# Fitting a nanobody to the RNA-binding protein KhpA

How does a protein grip a surface that mixes positive charge, negative charge, nonpolar side chains and bare backbone? Each asks for a different partner, and any polar group that gets buried needs something to replace the water it loses. This is the problem posed by our site on KhpA, an RNA-binding protein from the Terrabacteria group.

The target: MAEVNYENLVIELIKPLVTHPGDVKATSSTEDDKVLVKVKVNQDDLGRVIGKKGRVASAIRTLAHAVAIRQKQNVDIEFSADEESSN

The starting nanobody: QVQLVESGGGLVQPGGSLRLSCAASGSISSFYEMGWYRQAPGEQRESVASMLSRDDIDYADSVKGRFTISRDNAKNTVALQMNSLKPEDTAVYYCHATAYRYGGDLDYWGQGTQVTVSS

This is the structural model for those sequences.
Amino acid sequence: MAEVNYENLVIELIKPLVTHPGDVKATSSTEDDKVLVKVKVNQDDLGRVIGKKGRVASAIRTLAHAVAIRQKQNVDIEFSADEESSN
Amino acid sequence: QVQLVESGGGLVQPGGSLRLSCAASGSISSFYEMGWYRQAPGEQRESVASMLSRDDIDYADSVKGRFTISRDNAKNTVALQMNSLKPEDTAVYYCHATAYRYGGDLDYWGQGTQVTVSS
Repeated sequence: MAEVNYENLVIELIKPLVTHPGDVKATSSTEDDKVLVKVKVNQDDLGRVIGKKGRVASAIRTLAHAVAIRQKQNVDIEFSADEESSN
Repeated sequence: QVQLVESGGGLVQPGGSLRLSCAASGSISSFYEMGWYRQAPGEQRESVASMLSRDDIDYADSVKGRFTISRDNAKNTVALQMNSLKPEDTAVYYCHATAYRYGGDLDYWGQGTQVTVSS
């Protein structure tokens, strides 16, 4: 009932930071008490989401971790861009 | 492993132009920052240009208006167009890229390419 939706939490933190909010996607998986959230953003926005020295990404992780502790879980977040170079 | 490979260095006369290119290969394709550093003999390595995003580019004051950084995400390359070259631009130029993994930065450096500006 009071389950945390880590995907939505991360998406809502990221959308105000980016220029392509419709490209923000997140999926998650849980094994035991470990939650892995995989976030994809437009390549043009990856730098905004990470920030210089990773400051933005670290802030997002800190908030998610604070939530996860209350749920007795461990959360990890991966950030990547949608596109890979073609051959 | 990830490799950064520079090309385009060489010998050029003052006032000339060169275009450096850097291609990234390997399994990591999501660099969030790419750029160029340079180091002249007896000097500290200095940032020349860095690109966090298309609207967040930093240039060293000494190269503003003369150098232009660009990035081709489809080819995972970054280039440095160097115009109006001066003898003081002589240095080894290094490609640099930063990926974010495991809660931290991973920095990658190329081997460097020599740029020499002299008569």

Every structure and outcome here is a computer prediction, based on how a model rates the interface, and none is measured. Numbering runs sequentially along each chain and follows no antibody scheme. Residues belong to the binder unless marked as the target's. Each mutant is made from the best design so far, the baseline, and compared with it.

## CDR1 and the target's nonpolar side chains

Q: The starting nanobody has no reliable modelled pose, so we cannot say what S30 in CDR1 touches. What is the net effect of S30D on predicted binding?

A: A large net gain. A pose emerges in which D30 rests against target L46, S80 and A81 and hydrogen-bonds to the backbone of that alanine. Aspartate reaches farther than serine, and its carboxylate is a good partner for a backbone NH, which may anchor the loop. S30D joins the baseline.

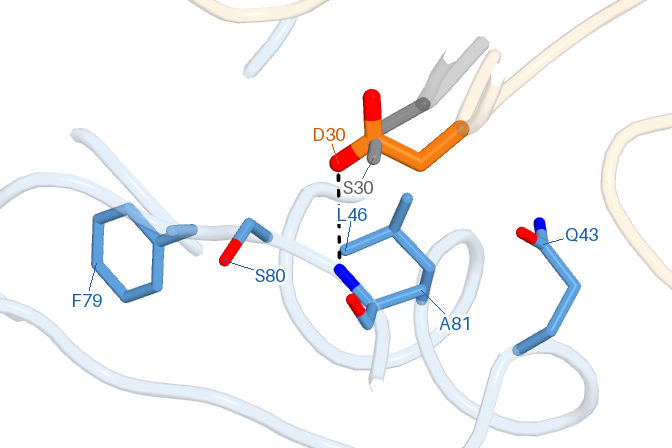
S30D beside target Q43, L46, F79, S80 and A81, with the old side chain in gray, the new one in orange and the target's residues in blue. Only one of the repeated predictions is pictured each time, with dashes for its possible hydrogen bonds; the text follows the consensus of the predictions, so the two can differ.

Q: Y32, also in CDR1, lies against target L46 and I50. Is the Y32F mutant predicted to be a stronger binder than the baseline?

A: No, far weaker, and the model can no longer place it with confidence. Only the hydroxyl is gone, so the nonpolar contacts do not explain the loss. We may suspect a polar role for that group. Y32 stays.

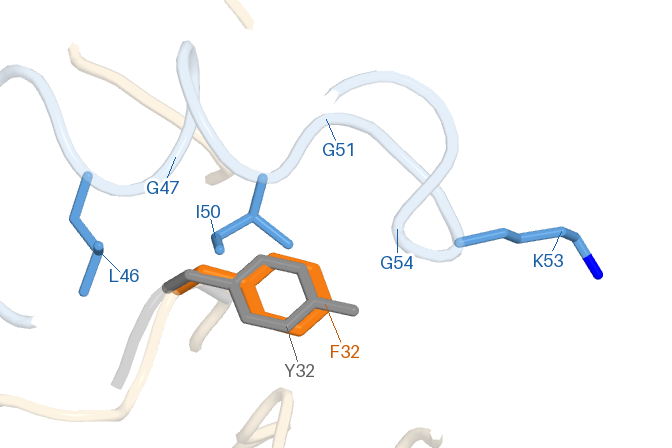
Y32F among target L46, G47, I50, G51, K53 and G54.

## CDR2 and the target's charges

Q: In CDR2, L52 covers target G47, G51 and K52, while D55 forms a salt bridge with target R48. What do L52I and D55S together do to predicted affinity?

A: They reduce it sharply, leaving no dependable pose. Serine cannot supply the charge, and isoleucine, branched nearer the backbone, may sit poorly on the flat surface that glycines offer. Either change could be responsible, and neither is kept.

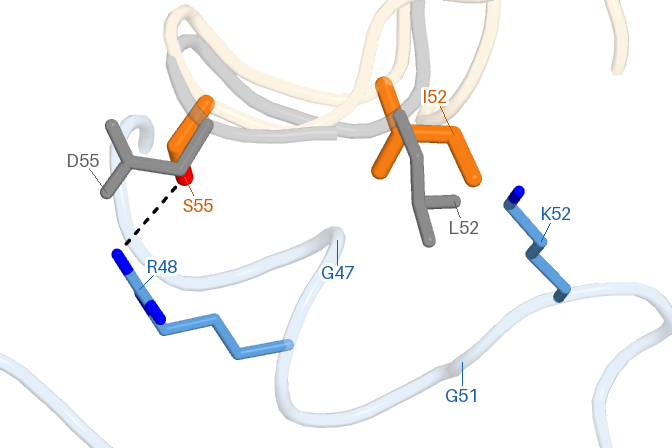
L52I and D55S with target G47, R48, G51 and K52.

Q: R54 in CDR2 pairs its charge with target D44, and D105 in CDR3 just grazes target K53. Compared with the baseline, does the mutant with R54Y and D105Q have improved binding?

A: No, predicted binding declines steeply, and the pose becomes uncertain. Losing the salt bridge is a plausible cause, since tyrosine is uncharged, but we cannot separate that from the effect of D105Q.

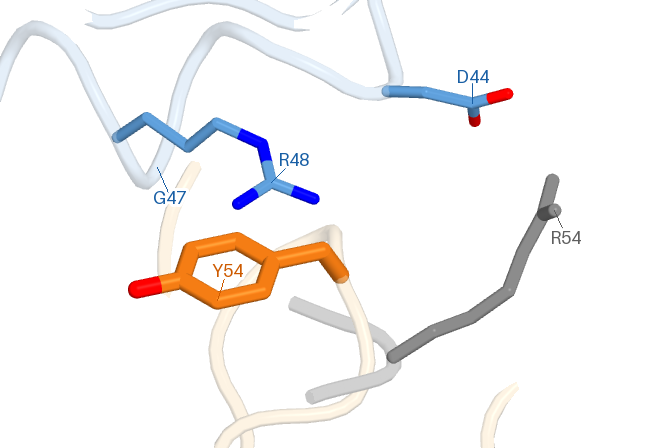
R54Y near target D44, G47 and R48.

Q: Recall that Y32 meets target L46 and I50, and L52 meets target G47, G51 and K52. Should the combination of Y32L and L52I be avoided?

A: Yes, computed binding drops a long way, with no convincing complex. Both new side chains are hydrophobic, so greasiness alone seems insufficient. Shape or the tyrosine hydroxyl may be what is missing.

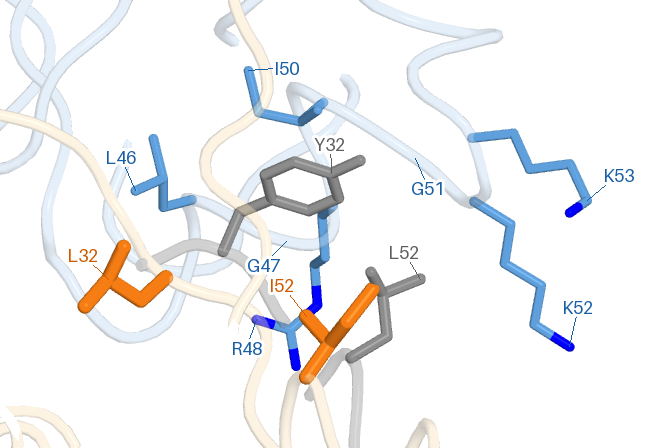
Y32L and L52I, laid onto the earlier design's pose, with target L46, G47, I50, G51 and K52.

Q: Now take D55 alone, the partner of target R48. Does D55P help or hurt predicted binding?

A: It hurts badly, and no trustworthy pose remains. Proline removes the negative charge, but it also restricts the backbone, so the cause could be the broken salt bridge, a distorted loop or both. The baseline still carries only S30D.

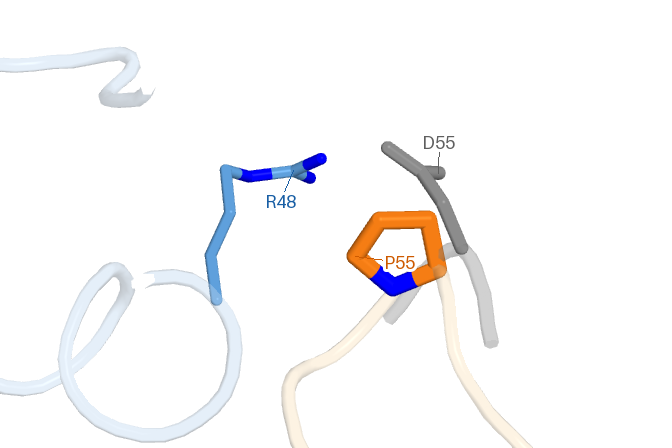
D55P opposite target R48.

## CDR3 and its neighbouring loops

Q: Y100 in CDR3 nestles against target I50, A57 and F79. What is the net effect of altering the baseline with Y100F?

A: A large net loss in predicted binding, without a well-defined pose. Phenylalanine ought to suit those nonpolar neighbours, so the contacts leave this unexplained. Perhaps the hydroxyl helps orient the ring near the edge of the patch.

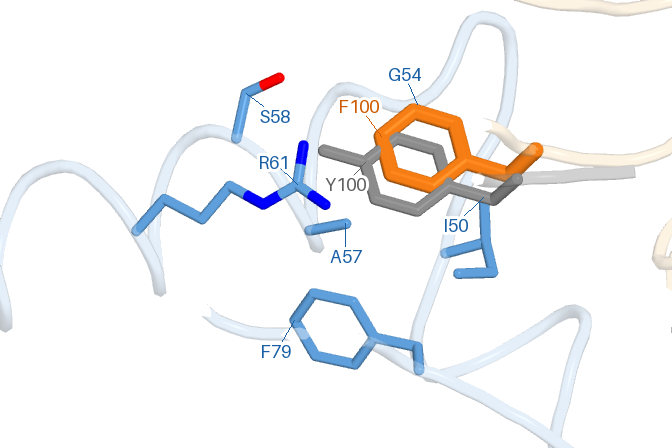
Y100F with target I50, G54, A57, S58, R61 and F79.

Q: Y100 has that nonpolar patch, while nearby G103 only brushes target R61. Is the mutant with Y100I and G103D expected to bind more strongly than the baseline?

A: No, much more weakly, and its position on the target is unresolved. An aspartate near an arginine looks attractive, but it costs glycine's flexibility, and isoleucine lacks the broad face of a ring. Either could contribute.

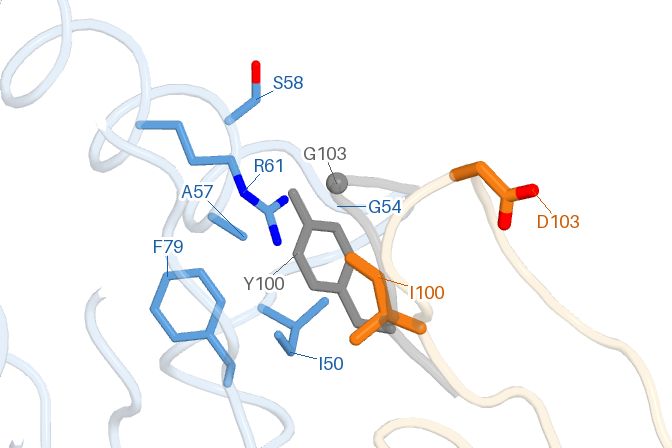
Y100I and G103D near target I50, A57, R61 and F79.

Q: In the other loops, D30 touches target L46, S80 and A81, bonding to the backbone there, and D55 pairs with target R48. What do D30M and D55Y do to modelled affinity?

A: They reduce it greatly, and the nanobody has no clear placement. Methionine is a poor substitute for a carboxylate in a hydrogen bond, and tyrosine cannot form a salt bridge. Both losses may matter, in unknown shares.

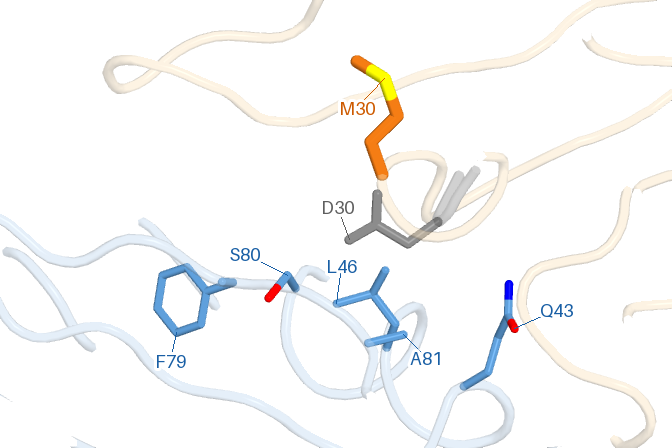
D30M beside target Q43, L46, F79, S80 and A81.

Q: Back in CDR3, Y100 leans on target I50, A57 and F79, and D105 skims target K53. Has predicted binding improved in a version with Y100Q and D105E?

A: No, it has declined severely, with no credible pose. D105E preserves the charge, whereas Y100Q puts a polar amide against nonpolar groups. That makes Y100Q the likelier culprit, though this pair cannot establish it.

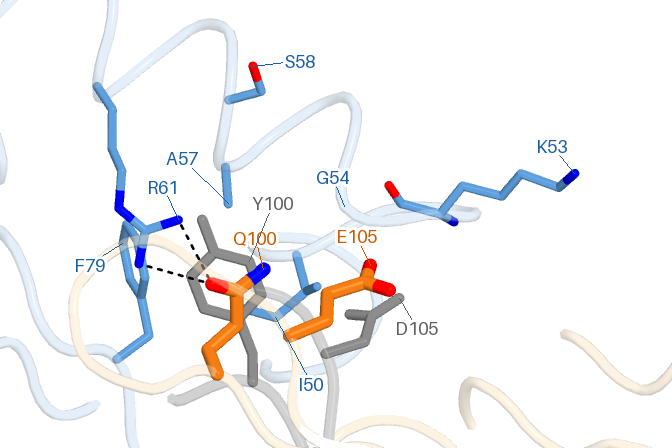
Y100Q and D105E with target I50, K53, A57, R61 and F79.

## The rim of the interface

Q: S29 in CDR1 makes only glancing contact with target Q43 and E83. Should S29Y be avoided?

A: Yes, predicted binding drops heavily, and the model loses confidence in the pose. Such light contacts offer little explanation. A bulky ring might crowd the loop next to D30.

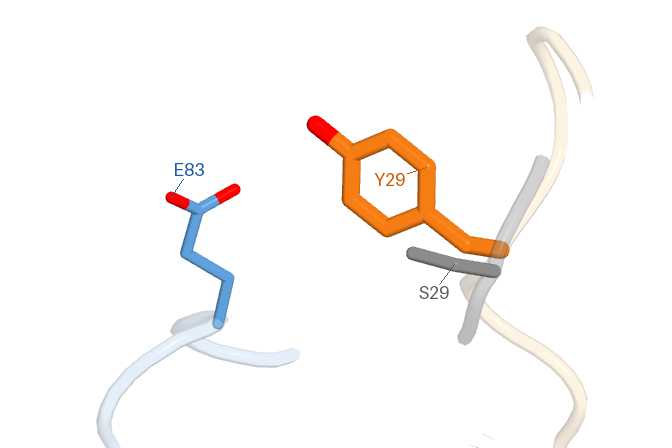
S29Y near target E83.

Q: R101 in CDR3 scarcely reaches target F79. Does R101G help or hurt?

A: It hurts computed binding a great deal, leaving no settled pose. The lost contact seems too slight to account for that. Glycine may instead loosen the loop that presents Y100.

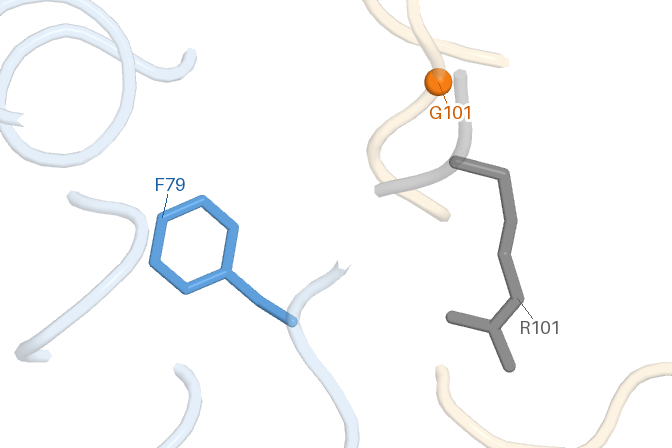
R101G near target F79.

Q: S29 lightly touches target Q43 and E83, as G103 does target R61. What is the net effect of S29H with G103E?

A: A large net loss in predicted binding, although a pose survives. H29 grazes target L46 and A81, and E103 finds no lasting partner. Meanwhile D30 loses its packing against target L46, and the backbone of F31 loses its hydrogen bond to target Q43. CDR1 appears to be disturbed, though we cannot assign that to one change.

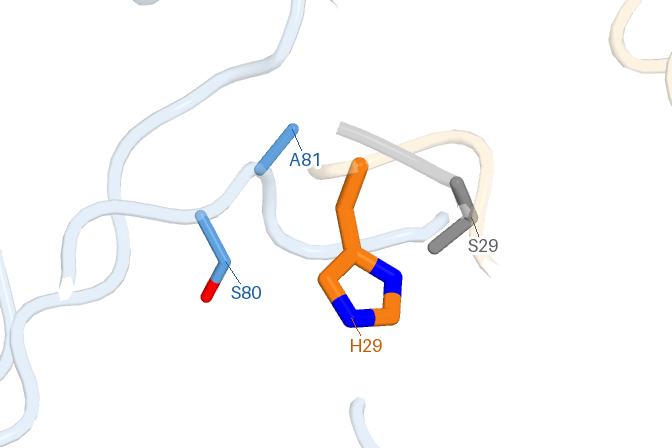
S29H with target S80 and A81, the old binder laid onto the new pose.

Q: T98 in CDR3 has no consistent contact with the target, and D105 only just meets target K53. Is the mutant with T98V and D105N a stronger binder than the baseline?

A: Yes, it is predicted to be far stronger. N105 hydrogen-bonds to the backbone of target K53, while V98 still has no regular contact. Elsewhere, Y32 gains a hydrogen bond to the backbone of target G54, and D58 gives up a salt bridge with target K52.

Unlike aspartate, asparagine can donate a hydrogen bond to a backbone carbonyl, and valine may steady the loop from within. Glutamine is a donor too, but it is longer and was tried only alongside R54Y. Neither change can claim the credit alone, and both join S30D in the baseline.

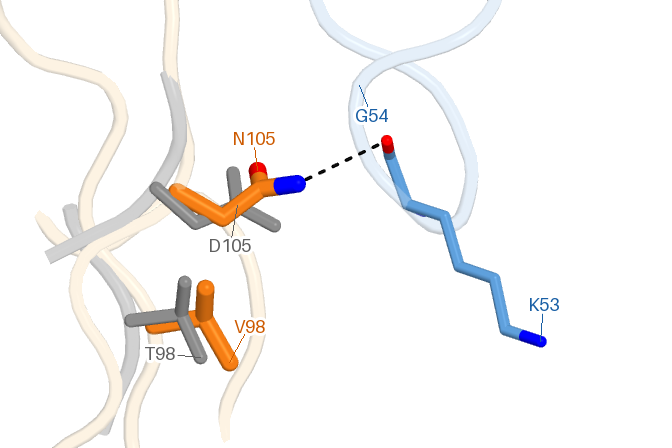
T98V and D105N with target K53 and G54.

## CDR1 and CDR2 along the target's helix

Q: In this baseline, D30 lies against target L46 and A81 and bonds to the alanine's backbone, but it sits close to the like charge of target D82. R54 pairs with target D44. What do D30E and R54H do to predicted affinity?

A: They reduce it greatly. E30 holds no stable contact, while H54 rests on target D44 and hydrogen-bonds to it in place of the salt bridge. S27 and S29 gain hydrogen bonds to target E83, and D58 regains its bridge to target K52. However, F31 loses its backbone bond to target Q43, L52 its contact with target G51, and S53 its contact with target R48. The new contacts apparently fail to repay those lost, and either change may drive the shift.

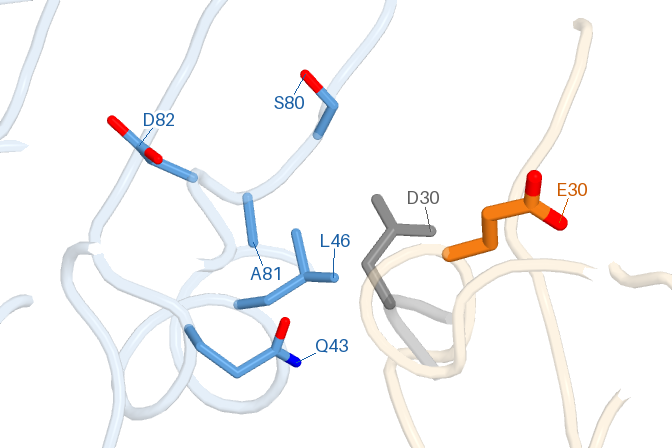
D30E beside target Q43, L46, S80, A81 and D82.

Q: L52 lies across target G47, G51 and K52. Compared with the baseline, does L52N improve modelled binding?

A: No, it declines sharply, and no reliable pose is found. Asparagine is similar in size but polar. Leucine probably suits this spot because it can cover the glycines without burying an unsatisfied amide.

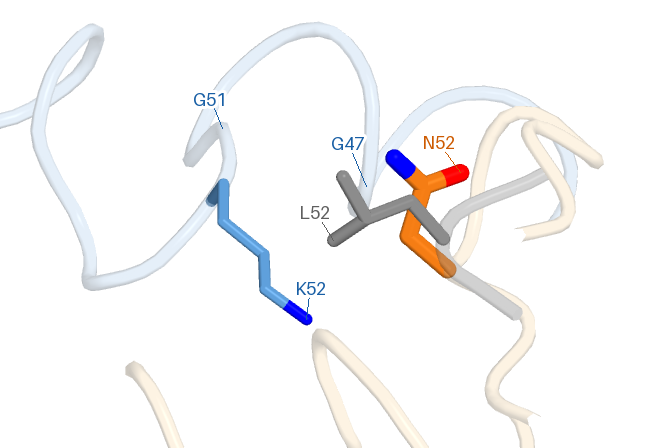
L52N, laid onto the earlier design's pose, with target G47, G51 and K52.

Q: Next door, S53 tucks against target R48. Should S53W be avoided?

A: Yes, expected binding drops steeply, and the complex is no longer well defined. Tryptophan can stack on arginine, but there is probably too little room for it here. The baseline stands.

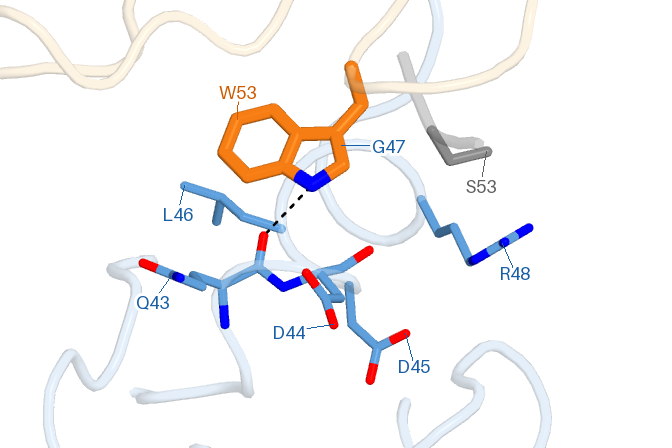
S53W along target Q43, D44, D45, L46, G47 and R48.

## The whole interface

The best design overall carries S30D, T98V and D105N. Its modelled interface is confident, and it is predicted to bind far better than the start.

Its sequence: QVQLVESGGGLVQPGGSLRLSCAASGSISDFYEMGWYRQAPGEQRESVASMLSRDDIDYADSVKGRFTISRDNAKNTVALQMNSLKPEDTAVYYCHAVAYRYGGNLDYWGQGTQVTVSS

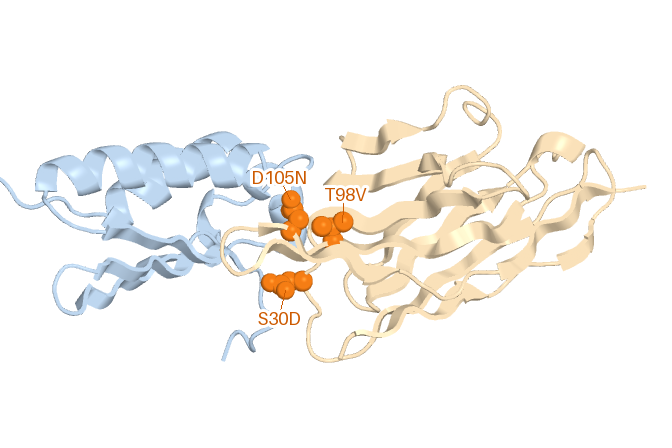
The whole final complex, with the target in pale blue, the binder in pale orange and the side chains that differ from the start as orange spheres.

So what does KhpA want from a binder? The predictions favor short polar side chains that bond to its backbone: D30 at target A81, the only gain traced to a single change, and N105 at target K53, tested together with V98. They favor tyrosines on the nonpolar surface, with Y32 against target L46 and I50, and Y100 against target I50, A57 and F79. Even phenylalanine fares poorly at either position.

In CDR2, they favor leucine at 52 over the target's glycines and a small residue at 53. Complementary charges surround these, with E33 meeting target K52, R54 meeting target D44 and D55 meeting target R48. The backbone of F31 and framework residue N73 add hydrogen bonds to target Q43 and D44 respectively, although these positions, like E33, were never varied.

The predictions argue against bulky rings at 29 and 53, a polar amide at 52, proline at 55 and glycine at 101. They also suggest caution at the rim, where a residue that hardly meets the target can still be costly to replace.